Q: The target is an HTH domain-containing protein from Morganellaceae.

Target sequence: MAIKLMVLGREGIFVALFTQQRLNQIFASILDEVVPQDELAKRFSVSTRTIRSDINEINALIQNYSAHILYERGHGYRLKVDDEALFAKLTQ

Starting nanobody, numbered sequentially along the chain: QVQLVESGGGLVRPGGSLRLSCAASGSSSVILSMGWYRQAPGKQRELVARIILGFITEYADSVKGRFTISRDNAKNAVYLQMNSLKPEDTAVYYCNARVLSRSIKRYWGQGTQVTVSS

Backbone model:
Amino acid sequence: MAIKLMVLGREGIFVALFTQQRLNQIFASILDEVVPQDELAKRFSVSTRTIRSDINEINALIQNYSAHILYERGHGYRLKVDDEALFAKLTQ
Amino acid sequence: QVQLVESGGGLVRPGGSLRLSCAASGSSSVILSMGWYRQAPGKQRELVARIILGFITEYADSVKGRFTISRDNAKNAVYLQMNSLKPEDTAVYYCNARVLSRSIKRYWGQGTQVTVSS
Repeated sequence: MAIKLMVLGREGIFVALFTQQRLNQIFASILDEVVPQDELAKRFSVSTRTIRSDINEINALIQNYSAHILYERGHGYRLKVDDEALFAKLTQ
Repeated sequence: QVQLVESGGGLVRPGGSLRLSCAASGSSSVILSMGWYRQAPGKQRELVARIILGFITEYADSVKGRFTISRDNAKNAVYLQMNSLKPEDTAVYYCNARVLSRSIKRYWGQGTQVTVSS
């Protein structure tokens, strides 16, 4: 079962996987395409070390859904899904 | 295979509203994201709005505060509520989906015309 955070803000309640919005946006980007590490660092104005730490934090969650973000040398970060049915629970 | 069916386009006066719909049908597949792109004549296709994993939303700066994307998980459908429409919103609007079925595949609708004119 996916754990989705309900966060109360000035504009009402919204749903997120992570309290840090940068993590949500990094994960969304990698769902869309293979993304170079430098591109993520530039987009969010953080170091590549911070990006690697962010990926580790995302992986700590999504491994429970049979998924893993891998670094592919020369190309960047790519999502791998081993069990599509278990991963699909993240979208529910 | 996934088929995207769009509806809701049309002609509207400036300041008016339209609601676009897109429904995904086909074999059981995991829909990772759905959204809308638009293309005006002589211009590049651009992202308007998308919803990812059913809850993460992204909007083009030009539509923030005016357009709202939403999803109906039970129907695998996405909606674009377009308010305060301007002539510069005139374009063909395309539904797009990213679908996981052994690999991530991209699907496009046929497009629906939105015309904002006095």

A: The structures and the effects of each change are computed predictions, not measurements.

Q: What verdict would you give R to Y at position 50, R to I at 102 and I to V at 104 in the binder?

A: Unfavourable; predicted binding goes down. In the starting binder, R50 in CDR2 forms a salt bridge with target D32, and R102 in CDR3 makes a backbone hydrogen bond to target E84. Tyrosine cannot replace that charge pairing, a plausible cost, but the variant has no reliable pose to inspect. The start remains the working design.

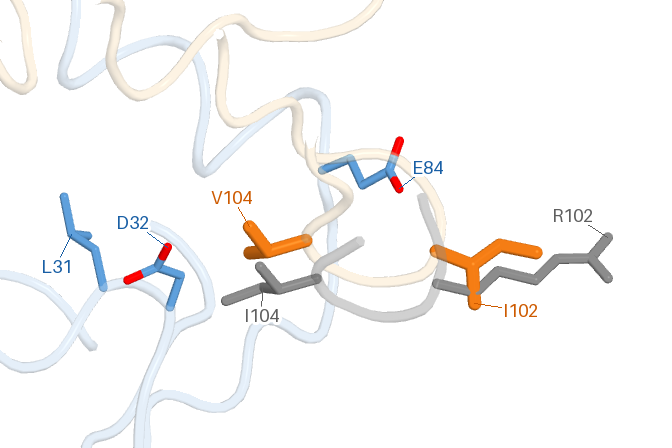
R to I at position 102 and I to V at 104 near target L31, D32 and E84, with old side chains gray, new ones orange and target residues blue. Here and below, any dashes link polar atoms that lie close in one sampled model; the discussion ignores those that don't recur across predictions.

Q: True or false: with S to N at position 101, R to G at 102 and K to R at 105, the binder is predicted to hold less tightly.

A: False; predicted binding is roughly equal, and the changes are not kept. Binder position 101 still grazes target E84, while 105 has no lasting contact either way. Glycine preserves the backbone hydrogen bond to E84, which needs no binder side chain.

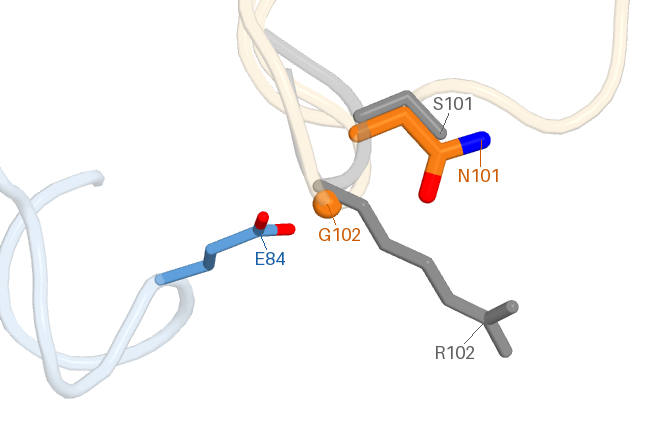
R to G at position 102 and S to N at 101 beside target E84.

Q: True or false: R to S at position 50, F to Y at 55 and R to V at 102 would cost some predicted binding.

A: True, predicted binding is lost, so the working design stands. Serine cannot form the salt bridge to target D32, and tyrosine adds a hydroxyl where binder F55 rests against target K4, V15, A16 and L17. Either might hurt, but the new arrangement is uncertain.

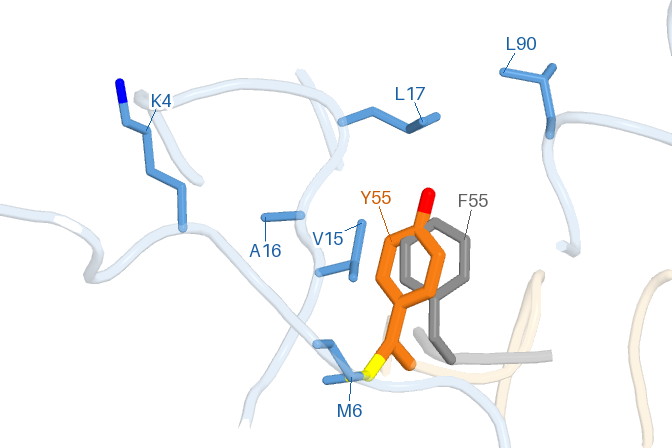
F to Y at position 55 among target K4, V15, A16 and L17.

Q: What happens to affinity with L to Y at position 32, F to W at 55 and I to F at 56?

A: Predicted affinity falls, and the changes are dropped. Binder L32 only brushes target L31 and F87, as binder I56 does target N24 and A28. All three replacements are bulkier, so crowding is possible, though no dependable pose confirms it.

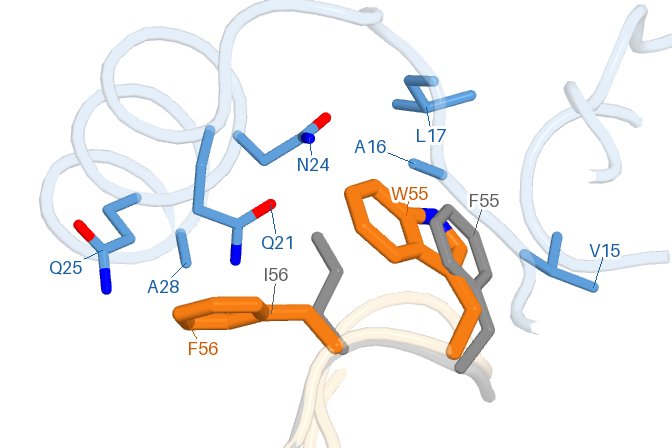
F to W at position 55 and I to F at 56, laid onto the earlier pose near target V15, L17, N24 and A28.

Q: Suppose L to F at position 53 and S to A at 103 were introduced. What would happen to binding?

A: It is predicted to weaken, so neither is kept. Binder L53 nestles against F27, L31 and T91 on the target's helices, whereas binder S103 has no stable contact. That suggests the rigid ring fits poorly, although the variant cannot be placed with confidence.

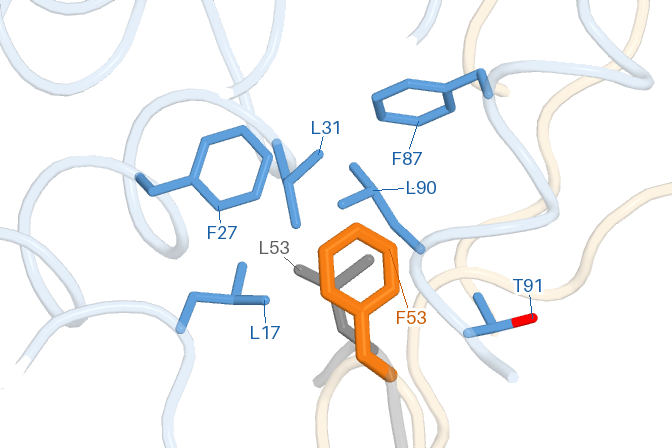
L to F at position 53 among target F27, L31, F87 and T91.

Q: What verdict would you give I to V at position 52, I to M at 56 and R to K at 98?

A: Favourable; predicted binding goes up sharply, and this becomes the working design. Binder M56 lies against target N24, which isoleucine only grazed, perhaps because methionine is longer and more flexible. Binder V52 still meets target A28, and K98 keeps the salt bridge to target D32 while also pressing against it. Binder R71 loses its hydrogen bond to the target's T91 backbone. No one change can take the credit.

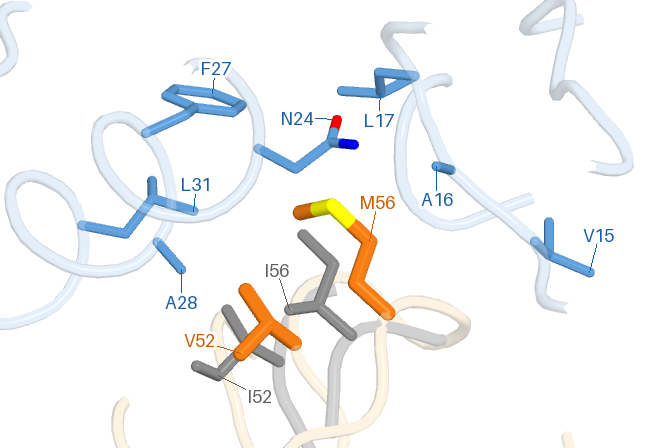
I to M at position 56 and I to V at 52 near target N24 and A28.

Q: True or false: S to T at position 33 with I to S at 104 gives looser predicted binding than the working design.

A: False; it is predicted to bind more tightly, and both changes carry forward. Unlike serine, binder T33 sits against target L31 and D32 and hydrogen-bonds to D32; its extra methyl may help position the hydroxyl. Position 104 gives up only a faint contact. The salt bridge to D32 passes from binder K98, now bonded to that residue's backbone, to binder R106, while binder R102 loses its bond to target E84.

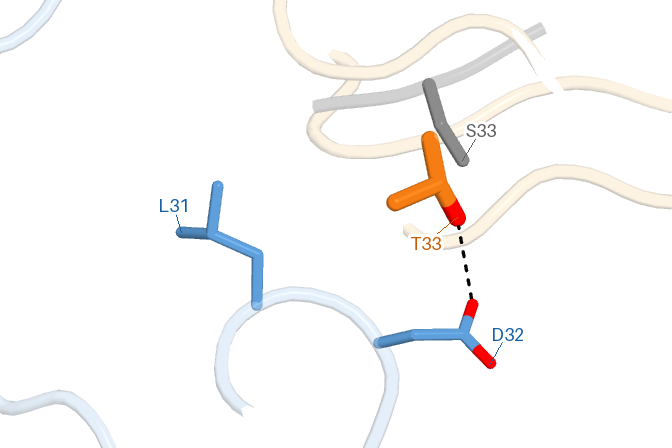
S to T at position 33 beside target L31 and D32.

Q: True or false: F to R at position 55 and R to H at 106 would cost some predicted binding.

A: True, much of it is lost in the prediction, and both are discarded. Binder R55 hydrogen-bonds to the target's V15 backbone but keeps only L17 of the ring's packing partners. Binder H106 hydrogen-bonds to target D32 without a salt bridge. The pose shifts and binder T33 loses its contacts, so the new bonds apparently fail to compensate.

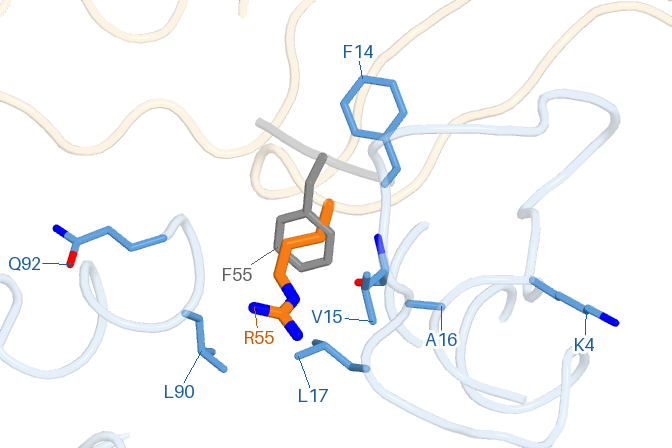
F to R at position 55 near target K4, F14, V15 and L17.

Q: What happens to affinity with R to F at position 50, F to N at 55 and M to F at 56?

A: Predicted affinity falls steeply, leaving the working design unchanged. The binder gives up a charge paired with target D32, the ring covering target V15 to L17, and the flexible chain against target N24. Without a trustworthy pose, their shares are unclear.

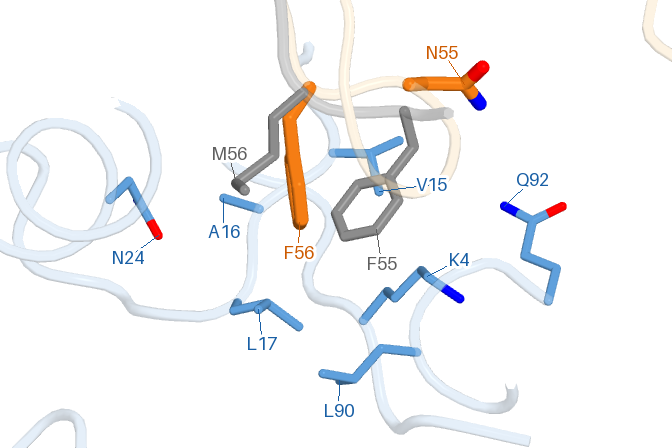
M to F at position 56 and F to N at 55, laid onto the earlier pose near target V15, L17 and N24.

Q: Suppose S to N at position 101 and R to G at 102 were introduced now. What would happen to binding?

A: It is predicted to improve, and both join the working design. Binder G102 restores the backbone hydrogen bond to target E84, which N101 lightly touches, and binder V30 gains target F87. Glycine may let the loop settle more easily. This pair made no difference earlier alongside K to R at 105, so the surrounding sequence seems to matter.

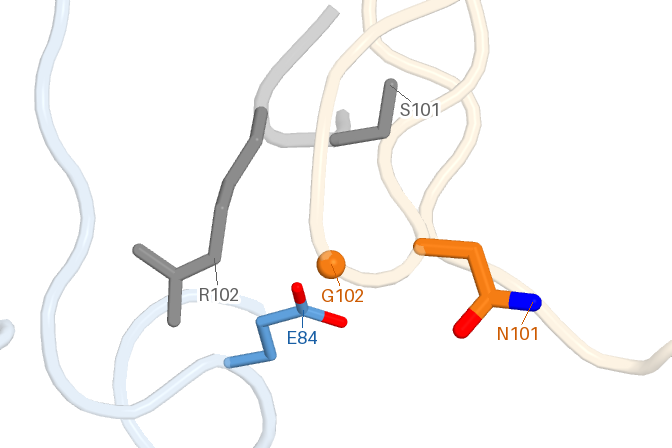
R to G at position 102 and S to N at 101 beside target E84, with the old binder laid onto the new pose.

Q: What verdict would you give F to Q at position 55 and E to R at 58?

A: Unfavourable; predicted binding goes far down, and neither stays. Polar glutamine probably replaces the ring poorly on the largely nonpolar patch at target V15 to L17. Binder E58 only skims target Q25 and A28, and with no reliable pose, the effect of reversing its charge is unknown.

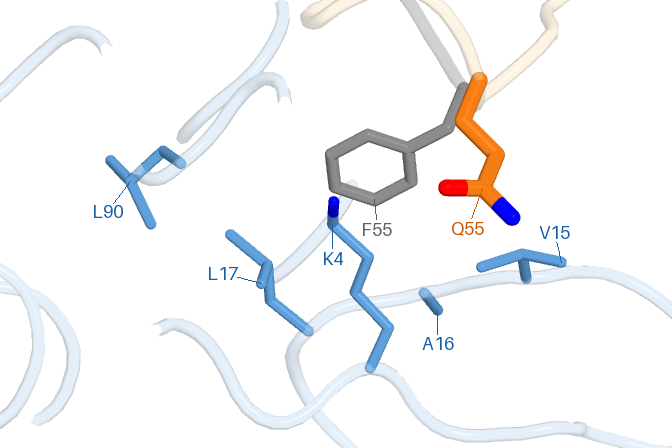
F to Q at position 55, laid onto the earlier pose near target K4, V15, A16 and L17.

Q: True or false: with R to Y at position 50 and K to H at 98, the binder is predicted to hold less tightly.

A: True, far less tightly in the prediction, so the working design stands. Binder R50 salt-bridges target D32, and binder K98 hydrogen-bonds to its backbone. The new pose is unresolved, but two mostly neutral rings probably suit this acidic site less than long, positive chains.

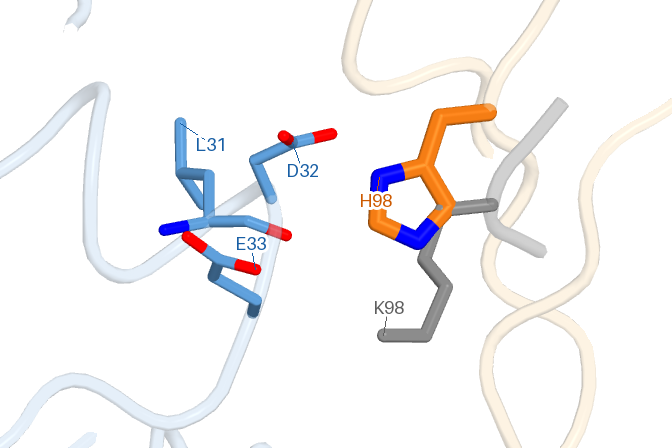
K to H at position 98 near target L31, D32 and E33.

Q: True or false: R to H at position 50 and R to K at 106 would cost some predicted binding.

A: True, predicted binding is lost, and these are set aside. Binder H50 touches target D32 without a salt bridge, while binder K106 keeps its bridge but lacks arginine's hydrogen bond to the D32 backbone. Contact alone seems not to replace those polar interactions.

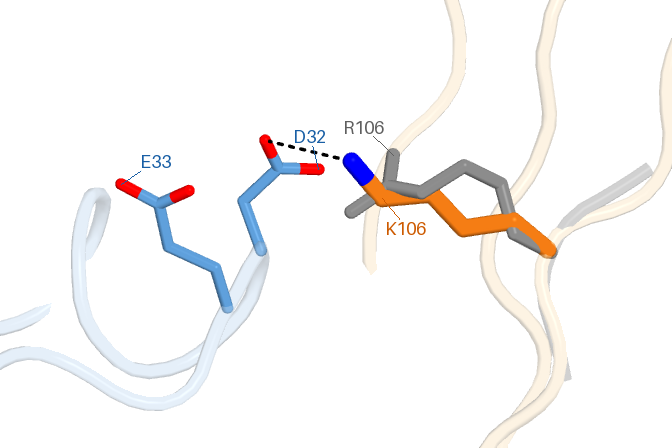
R to K at position 106 beside target D32 and E33.

Q: What happens to affinity with V to A at position 30, T to W at 33 and F to S at 55?

A: Predicted affinity falls a long way, so none is kept. Binder A30 retains target A88 but loses F87, binder W33 meets target D32 without threonine's hydrogen bond, and binder S55 no longer reaches target A16 or L17. Each loss could contribute.

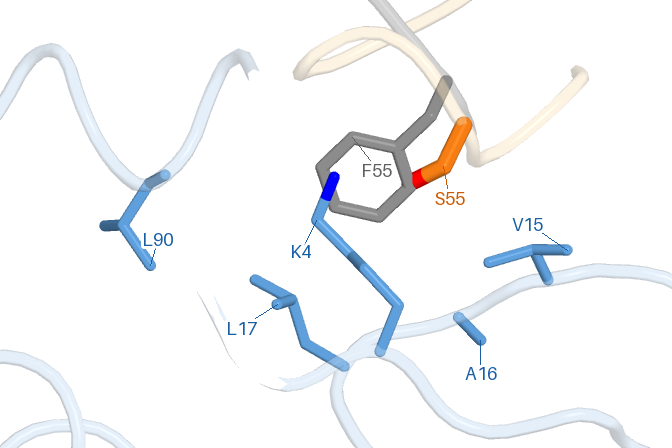
F to S at position 55 near target K4, V15, A16 and L17.

Q: Suppose L to F at position 53 and N to S at 101 were introduced. What would happen to binding?

A: It is predicted to weaken greatly, and the design is dropped. Binder F53 keeps leucine's target partners, F27, L31, F87, L90 and T91, and adds L17, while position 101 still grazes target E84. Binder V30 loses target F87, but the contacts do not clearly explain so large a drop.

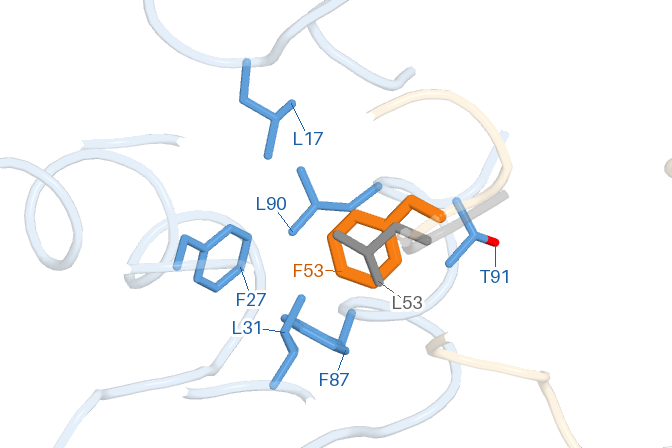
L to F at position 53 among target L17, F27, L31, F87, L90 and T91.

Q: What verdict would you give F to Y at position 55, T to S at 57 and G to H at 102?

A: Unfavourable; predicted binding goes down heavily, and nothing carries forward. Binder Y55 hydrogen-bonds to the target's L90 backbone but leaves A16 and L17, perhaps drawn away by its hydroxyl. Binder H102 loses the bond to target E84, and position 57 has no steady contact either way.

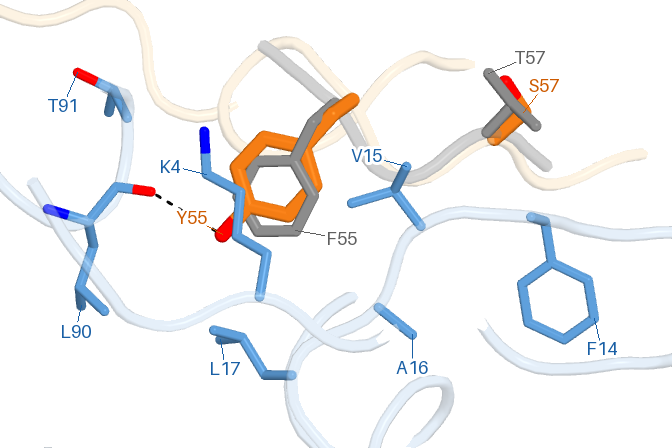
F to Y at position 55 and T to S at 57 near target K4, V15, L17 and L90.

Q: True or false: V to A at position 30 with R to N at 106 gives looser predicted binding than the working design.

A: True, predicted binding is much looser, so both are rejected. Short, neutral N106 loses the binder's salt bridge and hydrogen bond from that position to target D32, and binder A30 loses target F87. Binder T33 also lets go of D32, and a regained salt bridge from binder K98 apparently cannot make up the difference.

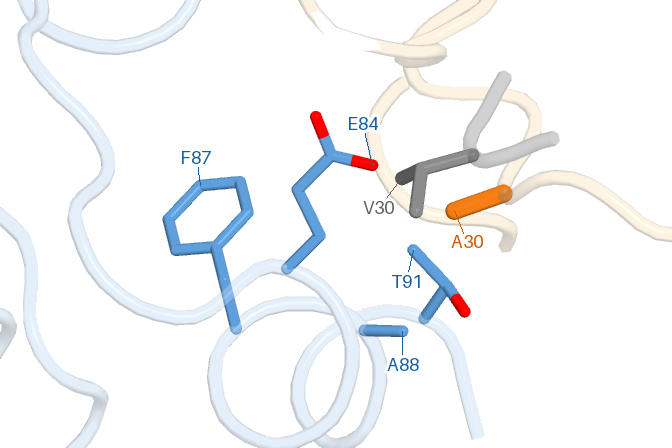
V to A at position 30 near target F87 and A88.

Q: True or false: F to L at position 55 and L to P at 100 would cost some predicted binding.

A: True, the predicted loss is large, and the working design stays. Binder L55 meets target L17 and F27, leaving K4, V15 and A16, while binder P100 still touches target V81 and E84. The pose shifts and binder T33 loses its hydrogen bond. Either the missing ring or proline's constrained backbone could be responsible.

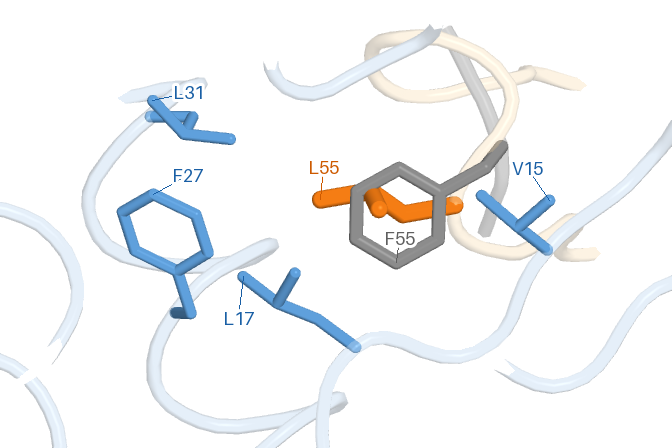
F to L at position 55 near target V15, L17 and F27, with the old binder laid onto the new pose.

Q: Which design comes out best overall?

A: The one carrying T33, V52, M56, K98, N101, G102 and S104. Its modelled interface is confident, and its predicted binding is far better than the starting nanobody's.

Final sequence: QVQLVESGGGLVRPGGSLRLSCAASGSSSVILTMGWYRQAPGKQRELVARIVLGFMTEYADSVKGRFTISRDNAKNAVYLQMNSLKPEDTAVYYCNAKVLNGSSKRYWGQGTQVTVSS

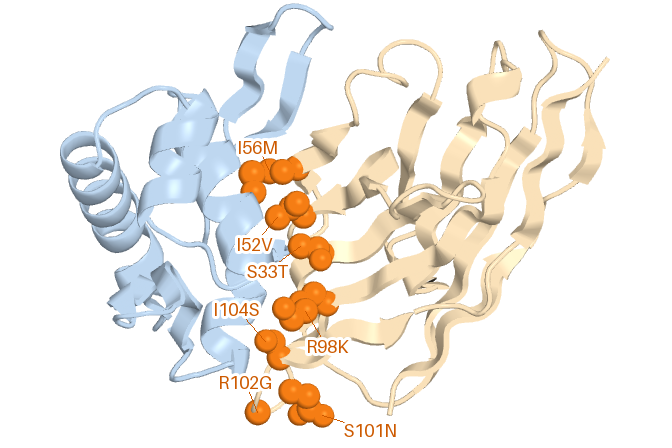
The final complex, with the target pale blue, the binder pale orange and side chains that differ from the start as orange spheres.

Q: What does this target want from a binder?

A: The predictions favour surrounding target D32 with positive charges and hydrogen-bond donors: binder R50 and R106 for salt bridges, T33 for a hydrogen bond, and K98 reaching its backbone.

They also favour nonpolar side chains of particular shapes. Binder F55 covers target K4 and V15 to L17, and binder L53 fits among target F27, L31, F87, L90 and T91. Around them, binder V30 meets target F87 and A88, V52 meets target A28, M56 meets target A16 and N24, and L100 meets target V81 and E84. Glycine at binder position 102 suits a backbone bond to E84.

They disfavour removing the charge at binder positions 50 or 106, putting phenylalanine at 53, shrinking V30, or replacing F55, even with another aromatic residue. Because the changes always come in groups, each single-position preference remains an inference.